Interviewer: The target is an SMP-30/gluconolactonase/LRE family protein from Shewanella, or possibly one domain of it: MCENISISNGLCWSLDELTMYHADSPTHEIFQYDFDPNTASVSNKRSFVTTEQMIFPDGSEVDAAGYIWNARWGGGQVVRYRPNGQVYLTLTLPVTNATSIAIGGPNMDWLIITSAKHSLSAEQLSNESQAGDVFIYQLVGINGLQSPLAEISKIFT

The starting design is a 65-residue minibinder: MEVTVIANIKPGEKGEVPAEVYADDDDPAKKAIAYWDEDGDLRVRFFDEDGNEVEVPEYNVIIPL

Predicted structure:
């Protein structure tokens, strides 16, 4: 079983593992499924989120509060969705094509965002000097999925 | 009720920086500023839509590294 961070480029799971989310860029949709963790099977496919024309949902990740983060390729942003599919916050990037996200770092509190140069017009490339860069944000109060060892280290420091 | 602040503030940056506030629609906190205090800790001051300071006892922060 691979780590969720590397596999969750369009797949991630709710905290209780009873819902699977799948971002399907070509259809402008993030789907949700009932997930059986004992059999690794899915059922009851239905919409979680749709995106506008020209915005393609790409990489996804679930944080420790159960919110769903998605890179919005073509939209120049990463969005944190509530579990009910409502947008909670939007993080605007200085590039158009956000591709993937992960929450990691020493304390699972770095939001890591990848981007791409592919499909940018000549004008966009001249205006987006950071296209293709990785962007890192410090999260305070929001974490990725942490092991119990991180809590132990807080006690000893 | 969850309040999250996004501030484009660099480590050691002097002065106050405007910040975005994300909260439920009925939360009075609509605007914010962020700054580093004398101890190097990040502080945030919140304001309602009329510019009056409001207290937000607990909030999340997102800042660039």
């Amino acid at each position: 079983m691979c780590e969720n961070i590397s596999i969750s480029n369009g797949l991630c799971w709710s905290l209780d593992e009873l819902t699977m989310y799948h971002a399907d860029s070509p259809t402008h949709e993030i789907f949700q499924y009932d997930f059986d963790p004992n059999t690794a099977s899915v059922s009851n496919k239905r919409s979680f989120v749709t995106t506008e024309q020209m915005i393609f949902p790409d990489g996804s990740e679930v944080d420790a509060a159960g919110y769903i983060w998605n890179a919005r390729w073509g939209g120049g942003q990463v969005v944190r969705y509530r579990p009910n599919g409502q947008v909670y916050l939007t993080l605007t990037l200085p590039v158009t094509n956000a591709t993937s996200i992960a929450i990691g770092g020493p304390n699972m509190d770095w939001l890591i965002i990848t981007s791409a140069k592919h499909s940018l017009s000549a004008e966009q490339l001249s205006n987006e000097s950071q296209a293709g860069d990785v962007f890192i944000y410090q999260l305070v109060g929001i974490n990725g999925l942490q092991s119990p060892l991180a809590e132990i280290s807080k006690i000893f420091t | 009720m969850e309040v999250t602040v996004i501030a484009n503030i660099k480590p050691g940056e002097k002065g106050e920086v405007p910040a975005e506030v994300y909260a439920d629609d009925d939360d009075p906190a609509k605007k914010a500023i962020a700054y580093w205090d004398e101890d190097g800790d990040l502080r945030v001051r919140f304001f309602d839509e009329d510019g009056n300071e409001v207290e937000v006892p607990e909030y999340n922060v997102i800042i660039p590294l």

Where does it sit?

Designer: Mostly against the target's strands. Binder V61, I63 and L65 pair backbone to backbone with target V140, Q138 and I136, while binder I62 rests against target L89, Y137, L139 and I142. Binder E2, T4, I6 and Y22 cover target Y88 through L91, and binder E2 and D24 form salt bridges with target R80 and R82. Every structure and outcome here is a computed prediction, not a measurement.

Interviewer: What does the binder swap N60K do?

Designer: The predicted effect is strongly negative. In the parent, meaning the best design so far, N60 nestles against target loop residues G141 and I142. With lysine, the binder has no reliable placement, so perhaps a long, charged side chain fits poorly there.

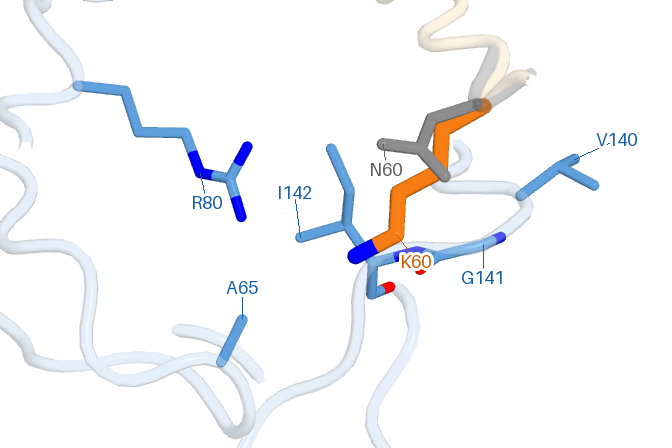
N60K overlaid on the parent's pose, with the old side chain gray, the new one orange, and target residues including G141 and I142 blue. These views use one predicted model apiece and draw its polar contacts as dashes; the description keeps to bonds found in a majority of the models.

Interviewer: And I63L with P64N?

Designer: That pair is predicted to be damaging. L63 keeps the backbone hydrogen bond to target Q138 but loses isoleucine's packing against it, while N64 touches target Y137 as proline does. Lost packing or a looser backbone could be responsible.

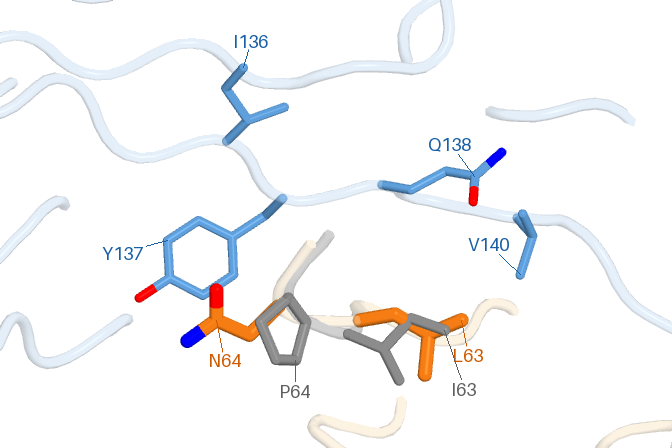
I63L and P64N beside target Y137 and Q138.

Interviewer: How about N60P with L65R?

Designer: This candidate is predicted to be severely damaging. The parent's L65 lies against target W110, I136 and Q138, but here no dependable complex emerges. Arginine brings charge to a largely nonpolar patch, and proline restricts the backbone beside target G141. Either could matter.

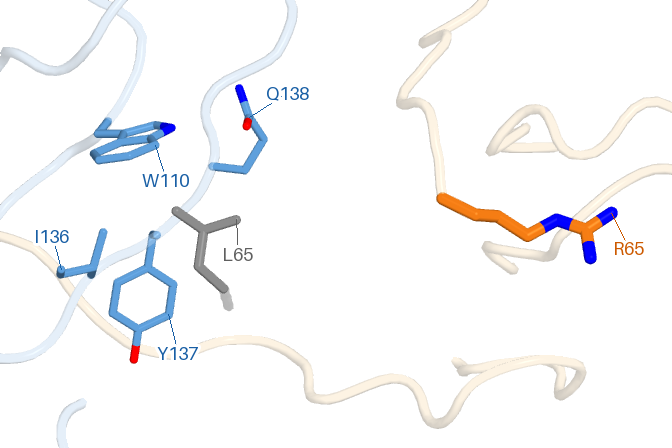
L65R overlaid on the parent's pose near target W110, I136 and Q138.

Interviewer: What about V61L with I62L?

Designer: The predicted effect is negative. L61 preserves the contacts with target V140, but L62 keeps only target L139, trading L89, Y137 and I142 for F156. The binder shifts: its N60 leaves target G141 and I142 for L139, and its I6 and E58 pick up target L89 and I142. The original beta-branched residues may suit this strand better.

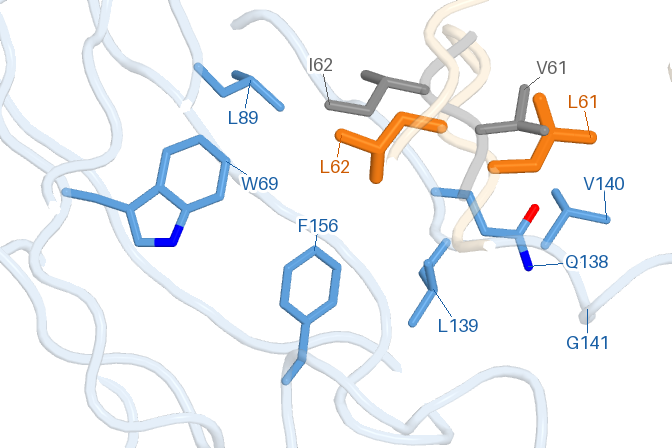
V61L and I62L among target L89, L139, V140 and F156.

Interviewer: And Y22M with L65Y?

Designer: Together they are predicted to be highly damaging, and the binder's position becomes uncertain. The parent's Y22 leans on target L89 and hydrogen bonds with Y88 and the T90 backbone. Methionine lacks its ring and hydroxyl, while Y65 adds bulk near target W110, so the blame cannot be divided.

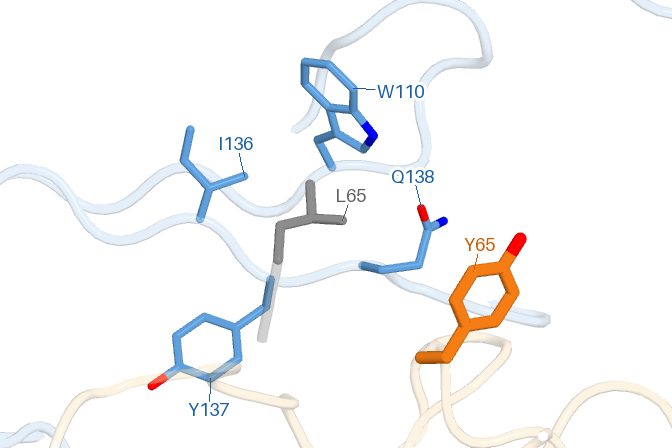
L65Y superimposed on the parent's pose beside target W110 and I136.

Interviewer: What comes of N60F with L65M?

Designer: A strongly negative predicted effect, with no trustworthy pose. Methionine stays nonpolar beside target W110, whereas phenylalanine may crowd target G141 and I142, though this pair cannot establish that.

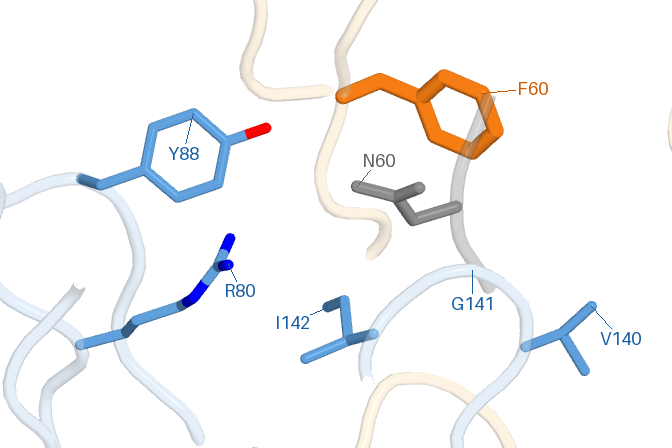
N60F placed on the parent's pose near target G141 and I142.

Interviewer: And L65W alone?

Designer: It is predicted to be tolerated, with no real gain, so the parent stays. Tryptophan keeps leucine's packing against target W110 and I136 and the backbone bond to I136, losing only the Q138 contact. The chain's end apparently has room for a large hydrophobic ring.

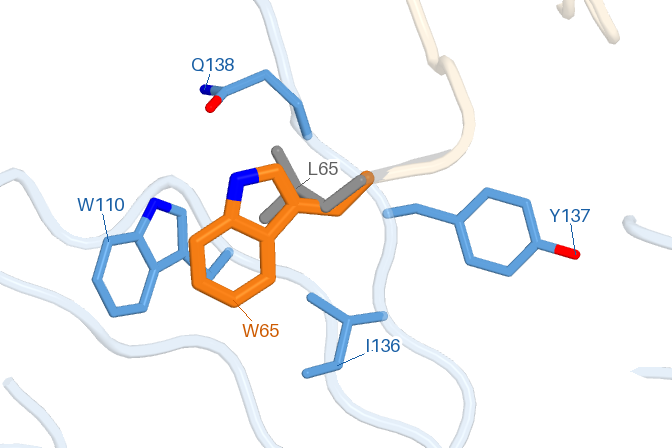
L65W beside target W110, I136 and Q138.

Interviewer: What does P64V do?

Designer: It is predicted to be damaging. Valine still touches target Y137, but neighboring binder L65 loses its backbone bond to target I136. Proline's rigid ring may hold the tail in position for that pairing.

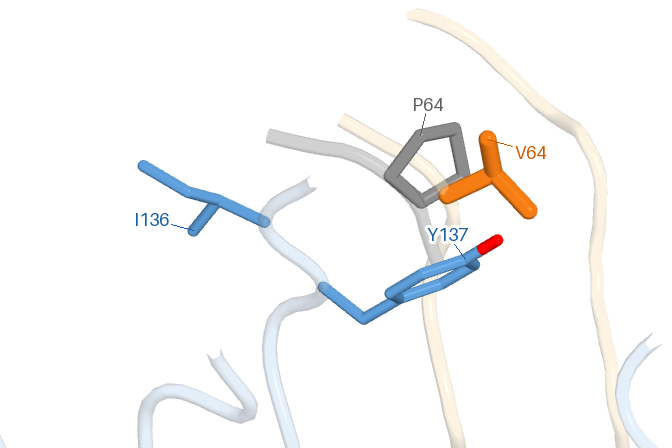
P64V with target I136 and Y137.

Interviewer: How does E20R fare?

Designer: Its predicted effect is sharply negative. Binder E20 only grazes target T90, yet arginine leaves the binder without a convincing placement. The charge reversal may matter, but so faint a contact does not explain the result.

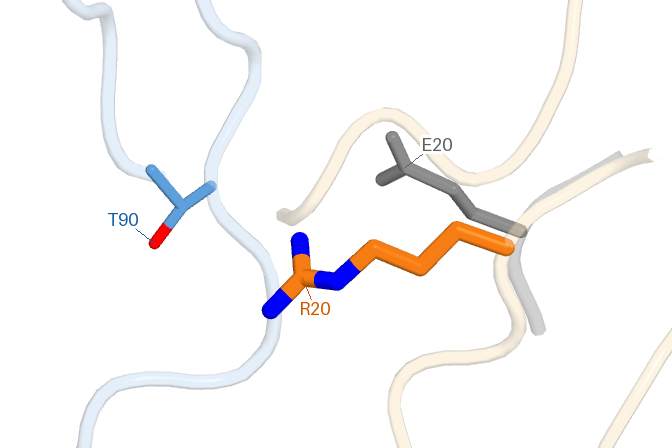
E20R overlaid on the parent's pose beside target T90.

Interviewer: And P64Y?

Designer: It is predicted to be very damaging. Proline's contact with target Y137 gives way to an uncertain arrangement of the whole binder. As with valine and asparagine, the backbone constraint is gone, and tyrosine's bulk may add to the cost.

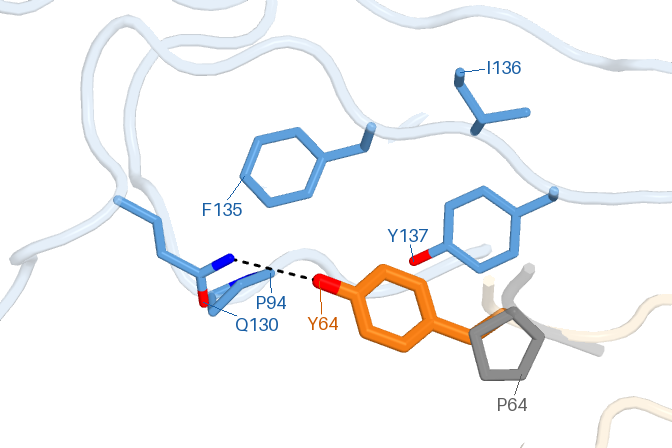
P64Y near target F135, I136 and Y137.

Interviewer: What about D24K with L65E?

Designer: The predicted effect is heavily negative, and no credible pose remains. Lysine replaces the acidic partner of target R82 with a like charge, while glutamate puts a charge where leucine meets target W110 and I136. Both are plausible causes.

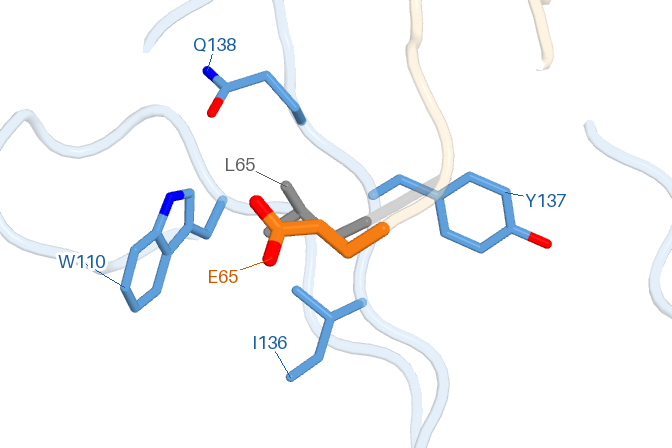
L65E with target W110, I136 and Q138.

Interviewer: And N60D?

Designer: This swap is predicted to be severely damaging. Aspartate is about the size of asparagine, yet the binder no longer settles reliably against target G141 and I142. Bulk alone therefore cannot explain this position, which may need a small, neutral amide.

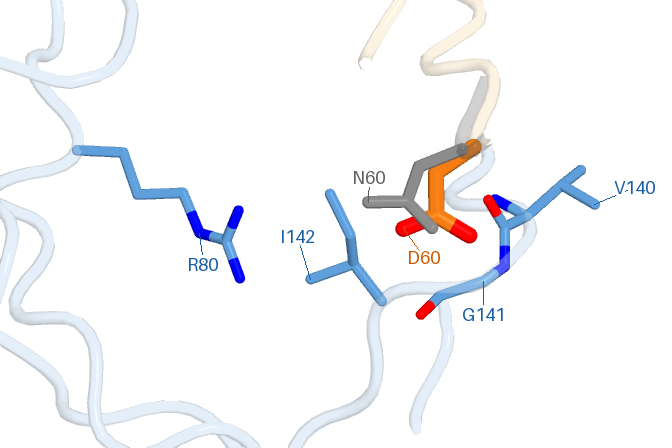
N60D superimposed on the parent's pose near target R80, G141 and I142.

Interviewer: What happens with Y22L?

Designer: The predicted effect is strongly negative, with the binder's placement in doubt. Leucine is hydrophobic, but it offers neither tyrosine's flat ring against target L89 nor a hydroxyl for the target T90 backbone. This candidate cannot tell us which matters.

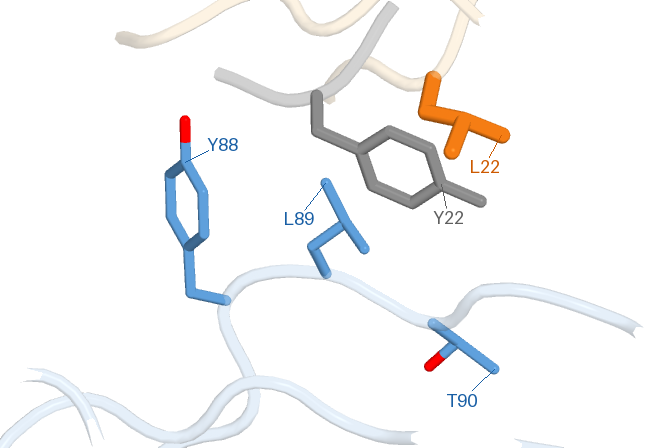
Y22L beside target Y88, L89 and T90.

Interviewer: And Y35W?

Designer: It is predicted to be advantageous, and this candidate becomes the parent. Position 35, in the binder's third strand, makes no lasting target contact with either side chain. Contacts do not explain the gain, though an effect on the binder's own fold is possible.

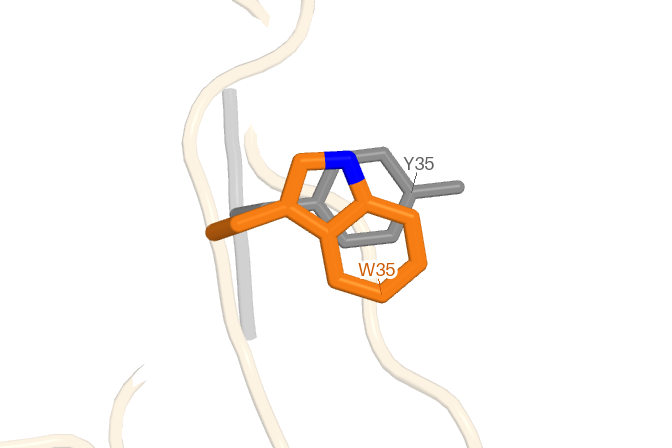
Y35W, with no target residue close enough to draw.

Interviewer: What about Y22F with I63Y?

Designer: The predicted effect is strongly positive, and both join W35 in the new parent. F22 still rests on target L89 but gives up the hydrogen bonds to Y88 and T90 and the parent's packing against Y88. Y63, like isoleucine, pairs with and lies against target Q138, while binder I62 loses target I142. A broad ring might cover Q138 better, but this pair alone cannot assign the credit.

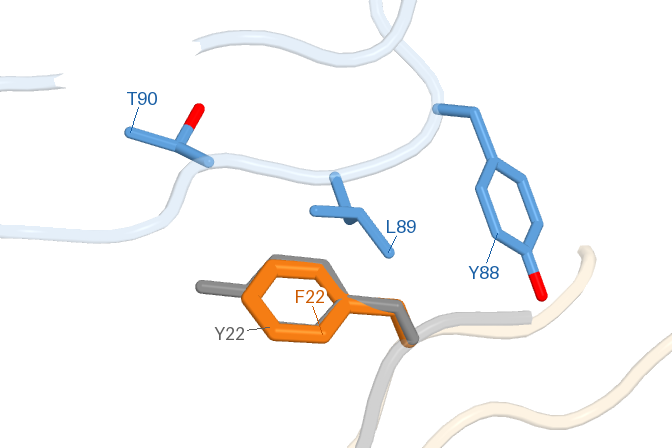
Y22F beside target Y88, L89 and T90.

Interviewer: And K10P with K31E?

Designer: Their predicted effect is neutral, so neither is kept. Binder positions 10, in a loop, and 31, in the third strand, have no persistent target contact before or after, which may explain the tolerance.

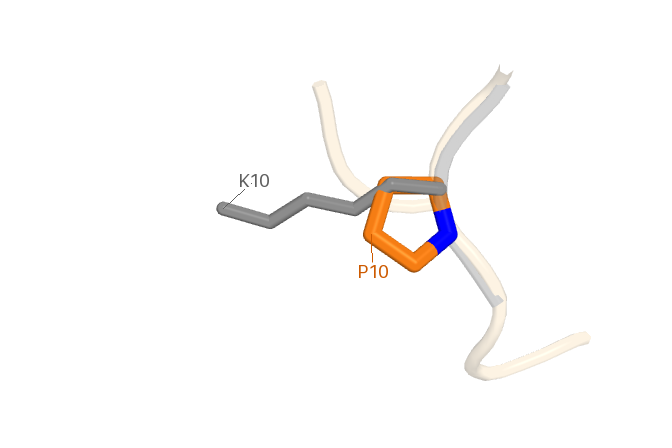
K10P, with no target residue near enough to show.

Interviewer: What does the reversal F22Y do?

Designer: It is predicted to be tolerated but no better, so F22 stays. Tyrosine restores both hydrogen bonds and the packing against target Y88, and binder I62 regains target I142. Since those contacts add no clear benefit, the ring seems to matter more than the hydroxyl, and the earlier pair's gain probably comes from I63Y.

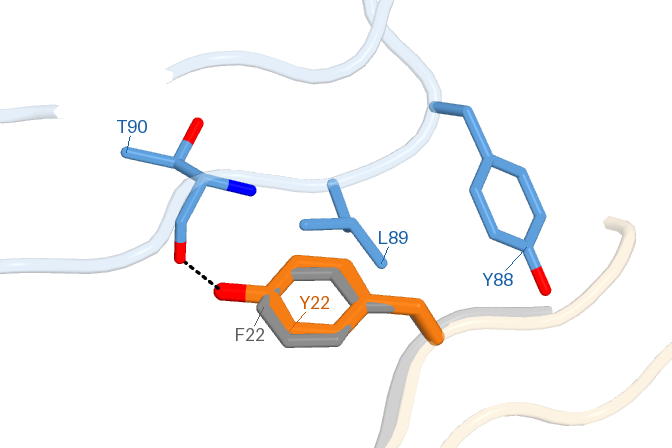
F22Y with target Y88, L89 and T90.

Interviewer: Which design comes out best overall?

Designer: The one carrying Y35W, Y22F and I63Y, whose predicted effect relative to the start is strongly positive, with a confidently modelled interface: MEVTVIANIKPGEKGEVPAEVFADDDDPAKKAIAWWDEDGDLRVRFFDEDGNEVEVPEYNVIYPL

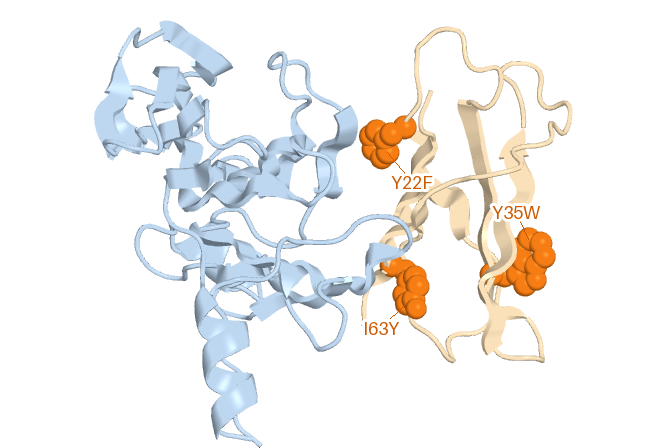
The whole final complex, with the target pale blue, the binder pale orange, and the side chains changed by Y22F, Y35W and I63Y as orange spheres.

Interviewer: So what does this target want from a binder?

Designer: The predictions favor a strand and tail that pair with target I136, Q138 and V140. On the binder, that means neutral asparagine at 60, beta-branched residues at 61 and 62 (judged only together), tyrosine at 63, proline at 64, and leucine or tryptophan at 65 against target W110. They also favor phenylalanine or tyrosine at binder 22 against target L89, and tryptophan at 35, away from the interface. The best design retains binder T4 and I6 along target Y88 to L91, and acidic E2 and D24 opposite target R80 and R82, though none is varied alone.

The predictions argue against charge at binder 60, arginine at 20, and losing either the aromatic ring at 22 or the proline at 64. Charge at 65 and lysine at 24 also look risky, on evidence from paired swaps only.